The target is a Rieske domain-containing protein from a Deltaproteobacteria bacterium: MSIWGSRRSASFTITGRSTSTSSAVGRRTAVPDPGPDAELRWVDVPIEIPAEGQVATFEVGDLALLLCNAAGTPYVLHDQCPHVRVSMAGALIRGTLLECPLHGGLMDVRDGSPQGMPIRRPGTCYAVRSEGDALQVAVPA

The starting binder is an antibody Fv: VH: EVQLLESGGGLVQPGGSLRLSCAASGLTISGLPMTWVRQAPGKGLEWVSGIIGPFSTTYYADSVKGRFTISRDNSKNTLYLQMNSLRAEDTAVYYCAKDDGDKLIFDYWGQGTLVTVSS VL: DIQMTQSPSSLSASVGDRVTITCRSSQGIDDLLAWYQQKPEKAPQSLIYAADNLQSGVPSRFSGSGSGTDFTLTISNLQPEDFATYYCQQLRNKPFTFGGGTKVEIK

Computed backbone of the complex, before any changes:
């Protein structure tokens, strides 16, 4: 039980990290690659968590974000399909797999990794935490 | 090569039902974005319904939502459109088409099947 | 829904002419626009994808341009076989709406 909140791991996801950890040539990130000292800030998610297997869109400043409910766990992604850079509003999730509503590409919401064509590049994930009664997301400062 | 062949059109009274079929050859439709598009006589093209991805998620134009159901049978490599509660304005040639997900264009079309809704 | 307004609805031109067909979307669609050619009693055929890319086998006298909300299809050196109706389509958001069509008549 006490191991669940180990000091090394973020509660949900690694903050501000894109899924580009697989340094593939020609890959794009959904947001500019933050420098080694990039600062993050936690902001309240201003919408309700959608029903299991569903998504909802929201914005923080100019950043378009997608709140995902995968098997009861909230995840936040950049709201941009890695295939054609269009909103994924109305996407459905089965297990941890998000299906882009445009062409059926699959992505794992936990790390943005591509899981089915035509999605070939990772999406960008944002760390999420529970803070009192609020759900918060870590975004670049 | 790739062929899409629609069938099941015909004359039907308002309130009636028809099921259209689109038999595919030269490609496997499982998981692919597939679409129905209709064209009323002398009119333009209207997107009707689509089915995408390995989950076979379905989408409909508002004009047919609740009345039409798109589906596919992967074992028969066939796309279907079940049309219920037909109205005169549903009279059209119905095409099935394949969406090319990479290029974003409907790259293969069938020759169409005519549905006439008339008393 | 994203509405696609196509103009003109019809035009007449001579063999060898240059014709331009326009398509305007009610909201931004980036370059996610396709063009189709439809001859009488036939299914549409794909012509241009992503606003300006010719499909394989399409003659180079066809070209597309535009992004955002304003798009054009140009046919240079019009040929008798180019008599047809042309449709634009946006593929940004469902429903993937079409323009109303432009009938090109030779002469």
């Amino acid at each position: 039980m006490s191991i669940w909140g180990s000091r090394r791991s973020a509660s949900f996801t690694i903050t501000g990290r894109s899924t580009s950890t697989s340094s593939a040539v020609g890959r794009r990130t959904a947001v500019p690659d933050p420098g080694p000292d990039a600062e993050l800030r936690w902001v309240d998610v201003p919408i309700e968590i959608p029903a299991e297997g569903q998504v909802a869109t929201f914005e923080v400043g100019d950043l378009a974000l997608l709140l995902c409910n995968a098997a009861g766990t909230p995840y936040v992604l950049h709201d941009q399909c890695p295939h054609v850079r269009v909103s994924m509003a109305g996407a459905l999730i089965r297990g941890t797999l998000l299906e882009c509503p445009l062409h059926g590409g699959l992505m794992d919401v936990r790390d943005g990794s591509p899981q089915g064509m035509p999605i070939r590049r990772p999406g960008t994930c944002y760390a999420v935490r529970s803070e009192g009664d609020a759900l918060q997301v870590a975004v670049p400062a | 090569e790739v062929q899409l062949l629609e069938s099941g059109g015909g004359l039907v009274q308002p309130g009636g039902s028809l099921r259209l079929s689109c038999a595919a050859s030269g490609l496997t439709i499982s998981g692919l974005p597939m679409t129905w598009v209709r064209q009323a006589p002398g009119k333009g093209l209207e997107w009707v319904s689509g089915i995408i991805g390995p989950f076979s998620t379905t989408y409909y134009a508002d004009s047919v939502k609740g009345r039409f159901t798109i589906s596919r049978d992967n074992s028969k490599n066939t796309l279907y459109l079940q049309m219920n509660s037909l109205r005169a304005e549903d009279t059209a040639v119905y095409y099935c088409a394949k969406d090319d997900g990479d290029k974003l264009i409907f790259d293969y079309w069938g020759q169409g099947t005519l549905v006439t809704v008339s008393s | 829904d994203i509405q696609m307004t196509q103009s003109p609805s019809s035009l007449s031109a001579s063999v060898g002419d240059r014709v331009t067909i326009t398509c305007r979307s009610s909201q931004g669609i980036d370059d996610l626009l396709a063009w189709y050619q439809q001859k009488p009693e036939k299914a549409p055929q794909s012509l241009i994808y992503a606003a300006d890319n010719l499909q394989s086998g399409v003659p180079s006298r066809f070209s597309g341009s535009g992004s955002g909300t304003d798009f054009t299809l140009t046919i240079s050196n019009l040929q008798p076989e180019d008599f047809a109706t042309y449709y634009c389509q946006q593929l940004r958001n469902k429903p993937f709406t079409f323009g109303g069509g432009t009938k090109v008549e030779i002469k």

The site combines target strand residues such as R94, E99 and L106 with loops bearing H83 to V86, P101 to H103, and R120. Binder residues carry H: or L: for the heavy or light chain, target residues have no prefix, and numbering is sequential along each chain. All structures and outcomes here come from computation, not experiment. Each round alters the parent sequence, meaning the best design so far.

What consequence does H:I52F/H:G53D/H:Y59L have for binding? Predicted binding becomes much weaker. In the parent, H:I52 rests against P101, H103 and G104, H:G53 grazes E99, and H:Y59 lies on P101. The variant has no reliable pose. A bulky ring may crowd the loop, or aspartate may repel E99, but the swaps cannot be separated.

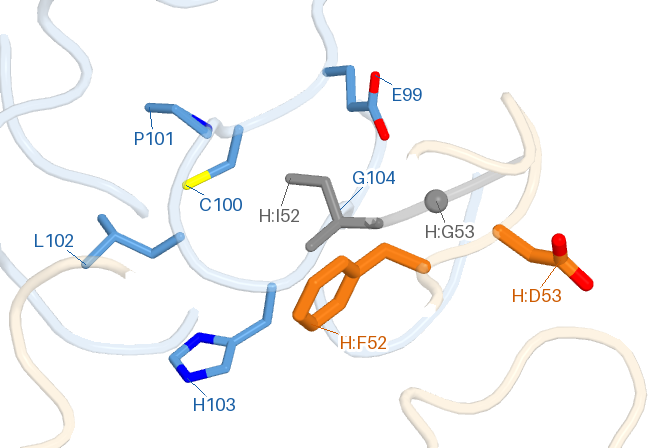
H:I52F and H:G53D near E99 and P101 to G104, with old side chains gray, new ones orange and target residues blue. Only one of the repeated predictions is pictured each time, with dashes for its possible hydrogen bonds; the text follows the consensus of the predictions, so the two can differ.

How does L:L32D/L:R92M change binding? It severely erodes predicted binding. L:R92 packs against V86 and L:L32 brushes it, while the variant cannot be placed with confidence. A carboxylate beside this nonpolar valine is one possible cost.

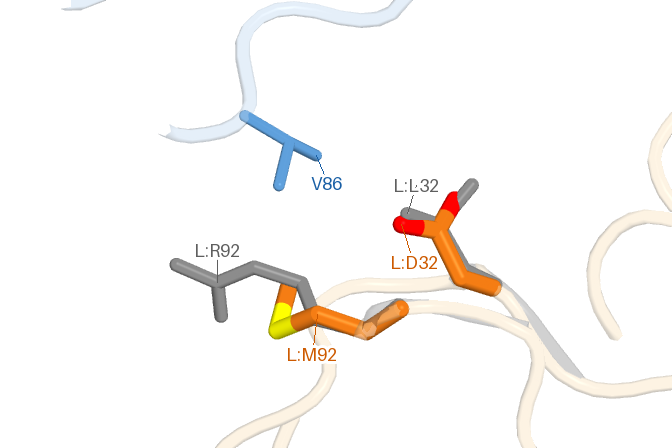
L:R92M and L:L32D beside V86, with the variant overlaid on the parent's pose.

Does H:D99T/H:L104K/L:L32K improve on the parent sequence? No, predicted binding declines steeply. H:L104 covers V84 and H103, with H:D99 just reaching H103 and L:L32 just reaching V86. No dependable pose remains, perhaps because two charged lysines replace leucines at a largely uncharged patch.

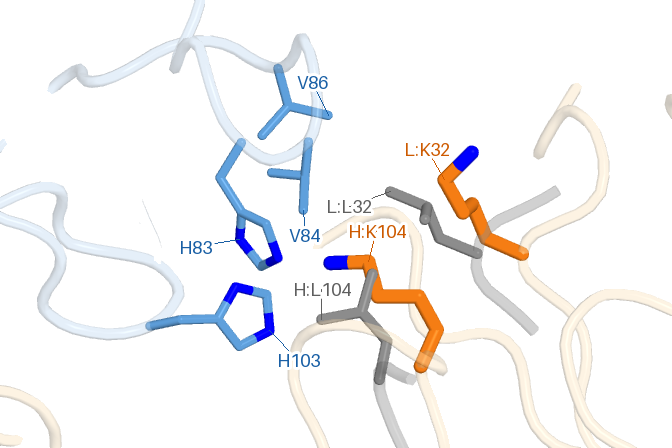
H:L104K and L:L32K near H83, V84, V86 and H103.

What effect does L:L32A/L:R92Y have on recognition of the target? Predicted recognition improves. L:A32 gives up the leucine's faint contact, while L:Y92 lies against both V84 and V86, where arginine met only V86. The pose shifts, and H:F55 gains contact with L92 and I93. An aromatic ring plausibly suits the valines, and alanine may make room for it. Both swaps enter the parent sequence.

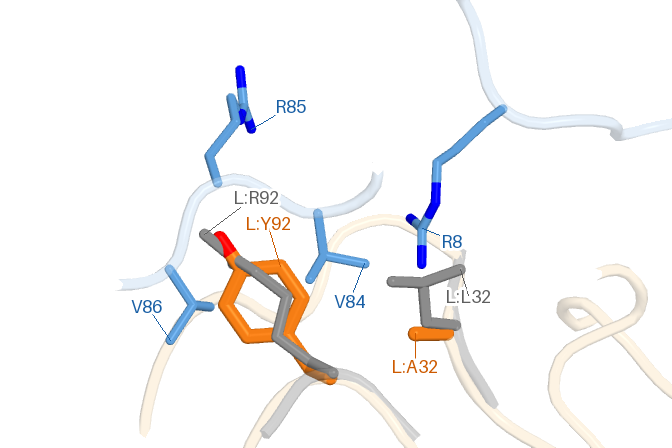
L:R92Y and L:L32A near V84, R85 and V86, with the old binder overlaid on the new pose.

What does H:S56K/L:N93Y do to binding? Computed binding becomes far weaker. H:S56 sits at the edge of E99, and L:N93 lightly touches V86 and L102. Both replacements are larger and may not fit, but without a trustworthy pose the cause stays open.

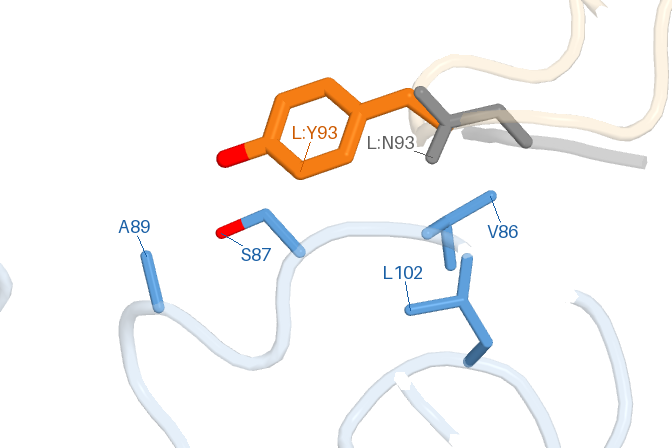
L:N93Y near V86, S87, A89 and L102.

How does H:F55Q/H:T57H alter binding? It sharply erodes modelled binding. H:F55 nestles among L92, I93, R94, L97, E99 and L106, with backbone hydrogen bonds to R94 and E99, and H:T57 also hydrogen-bonds to E99. The variant finds no convincing pose. Glutamine probably covers this patch poorly, and histidine may not reproduce threonine's bond.

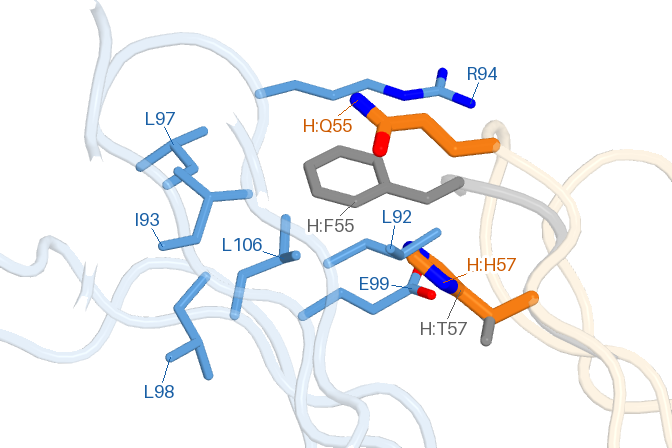
H:F55Q and H:T57H near L92, R94, L97, E99 and L106, overlaid on the parent's pose.

Is binding better with H:F55I/H:G101D? No, it is predicted to fall a long way, and the pose becomes uncertain. Isoleucine stays nonpolar but lacks the broad ring of H:F55. H:G101 bonds to H83 through its backbone, an approach that a side chain could obstruct. Either change could be responsible.

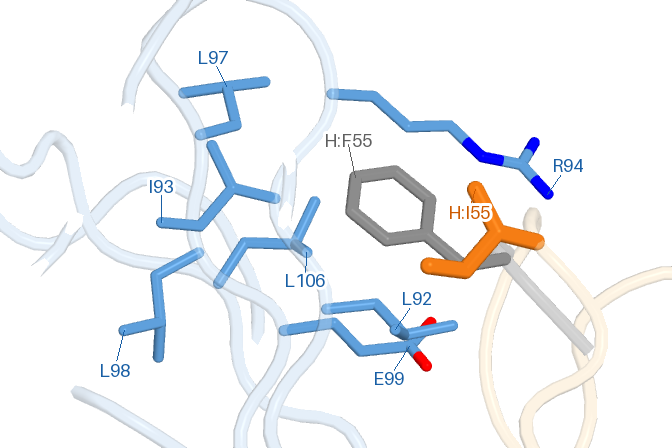
H:F55I among L92, I93, R94, L97, E99 and L106, overlaid on the parent's pose.

How does H:G53Y/L:Y49F affect recognition? Recognition is expected to improve. H:G53 only skims E99 and G104, whereas H:Y53 forms a backbone-to-backbone hydrogen bond with G105, and H:I52 and H:P54 now pack against E99. Framework position L:49 has no stable target contact before or after. A better-seated CDR-H2 is thus the likelier explanation, though unproven. Both swaps are carried forward.

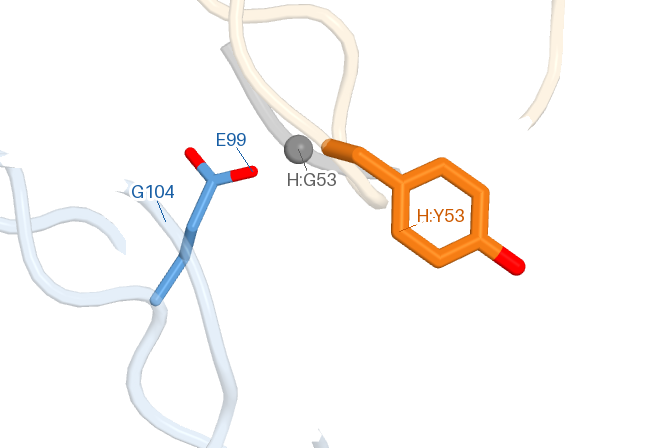
H:G53Y beside E99 and G104.

What follows for binding from H:P33V/H:P54A/L:D31S? Predicted binding becomes stronger. H:V33 grazes H103 as proline did, H:A54 keeps L106 but releases E99, and L:31 still makes no lasting contact. H:Y53 trades its G105 bond for one to the M117 backbone, and H:I52 leaves P101. Removing two prolines may let the loops settle, although these mixed changes do not clearly explain the gain. All three swaps join the parent sequence.

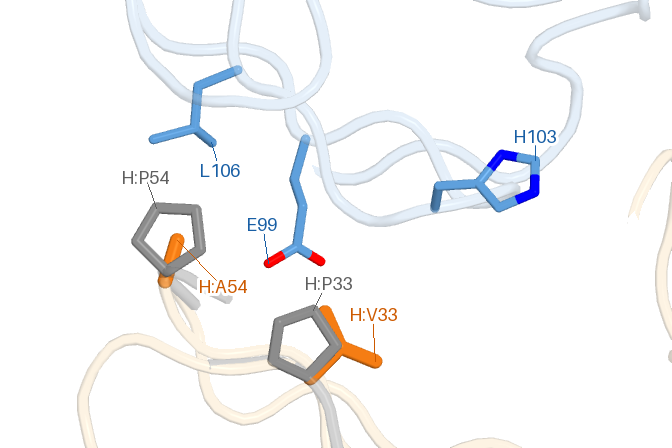
H:P54A and H:P33V near E99, H103 and L106, with the old binder overlaid on the new pose.

In what way does H:T57K/H:D102W change binding? It greatly erodes computed binding. H:K57 still touches L92 but loses threonine's hydrogen bond to E99, despite its complementary charge. H:W102 spreads over M117, P118 and R120, but forfeits aspartate's salt bridge to R120. H:I52 regains P101 while H:F55 loses L106. Extra packing apparently cannot replace well-placed polar bonds here.

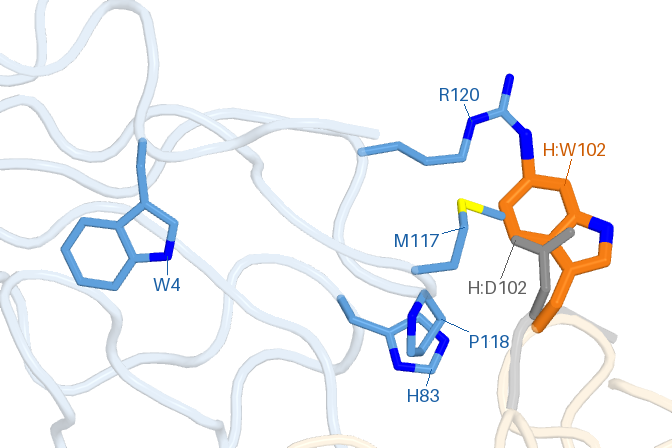
H:D102W near H83, M117, P118 and R120.

Does H:F55R/L:Y92D bind better than the parent? No, predicted binding drops drastically, leaving no credible pose. The parent's H:F55 covers the strand patch, while L:Y92 packs against V86 and hydrogen-bonds to the R85 backbone. E99 and R85 might seem to invite the new charges, but losing both rings probably costs more.

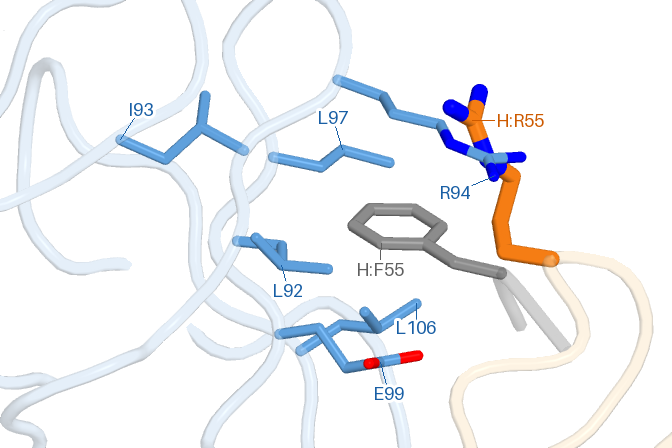
H:F55R among L92, R94, L97, E99 and L106, overlaid on the parent's pose.

How does recognition respond to L:Y92V/L:F96L? Modelled recognition suffers badly. L:V92 retains V86 but not the bond to the R85 backbone, and L:L96 loses the contact that phenylalanine makes with H103. The parent's salt bridge from L:D30 to R85 also goes, as does L:N93's packing against L102. These smaller side chains seem to lack the necessary reach.

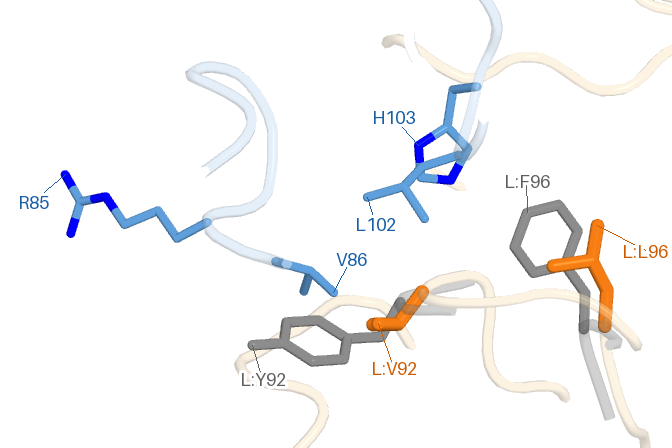
L:Y92V and L:F96L near R85, V86, L102 and H103.

What consequence does H:Y53T/H:F55E/H:G101T have? Predicted binding becomes far weaker, with no reliable pose. The swaps disturb three anchors: H:Y53 on the M117 backbone, H:F55 on the strands and H:G101 on H83. Glutamate would also bring negative charge near E99, though no single swap can be blamed.

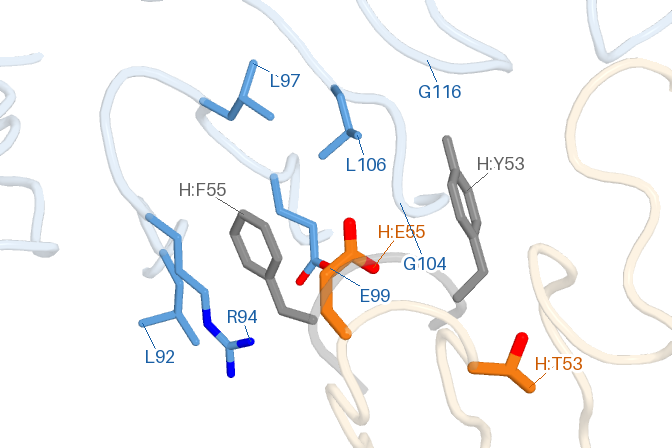
H:F55E and H:Y53T near R94, E99, G104, L106 and G116, overlaid on the parent's pose.

How does H:A54I/L:D30S/L:Y92R change binding? It heavily erodes predicted binding. L:R92 still packs against V86 and bonds to the backbones of V84 and R85, but L:S30 loses the salt bridge to R85. H:I54 keeps L106 and H:I52 regains P101, yet H:F55 loses L106 and H:Y53 loses its M117 bond. Isoleucine may displace its neighbours, while the light chain turns more positive beside R85.

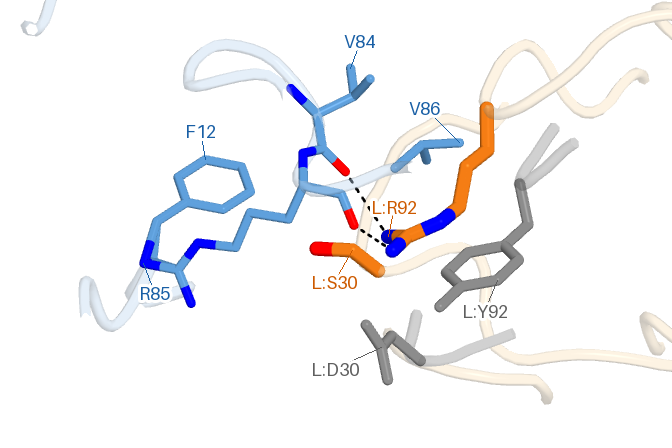
L:Y92R and L:D30S near V84, R85 and V86.

Does H:Y59L/H:K103R improve binding? No, predicted binding declines. H:L59 scarcely reaches P101, where tyrosine packs, and L:K94 loses its hydrogen bond to the P101 backbone. H:103 has no persistent target contact with either residue, so the missing ring on proline is the more plausible cause.

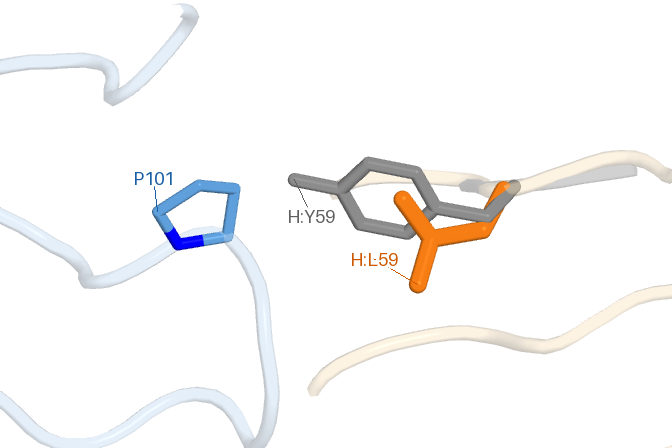
H:Y59L beside P101.

The best design combines H:P33V/H:G53Y/H:P54A with L:D31S/L:L32A/L:Y49F/L:R92Y. It has a confidently modelled interface and is predicted to bind far better than the starting antibody.

Its sequence is: VH: EVQLLESGGGLVQPGGSLRLSCAASGLTISGLVMTWVRQAPGKGLEWVSGIIYAFSTTYYADSVKGRFTISRDNSKNTLYLQMNSLRAEDTAVYYCAKDDGDKLIFDYWGQGTLVTVSS VL: DIQMTQSPSSLSASVGDRVTITCRSSQGIDSALAWYQQKPEKAPQSLIFAADNLQSGVPSRFSGSGSGTDFTLTISNLQPEDFATYYCQQLYNKPFTFGGGTKVEIK

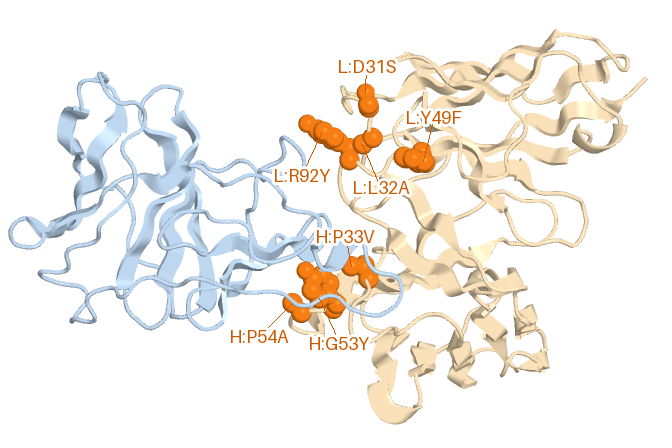
The final complex, with the target pale blue, the binder pale orange and side chains that differ from the start as orange spheres.

Since swaps always come in groups, individual preferences remain inferences. On the target's strands, the predictions favor a broad aromatic ring at H:55 covering L92, I93, L97 and L106, with a small hydrogen-bonding residue at H:57 for E99. Nearby they favor isoleucine at H:52, tyrosine at H:53 reaching the M117 backbone, and a small residue at H:54.

On the loops, they favor aromatics at L:92 against V86, L:96 against H103 and H:59 against P101, with nonpolar H:104 beside H103 and small L:32. The favored polar anchors are aspartates at L:30 and H:102 facing R85 and R120, glycine at H:101 bonding to H83, and lysine at L:94 bonding to the backbone of P101 and L102. The predictions discourage replacing those aromatics with charged or smaller residues, adding charge beside V84 and V86, and trading a salt bridge for bulk.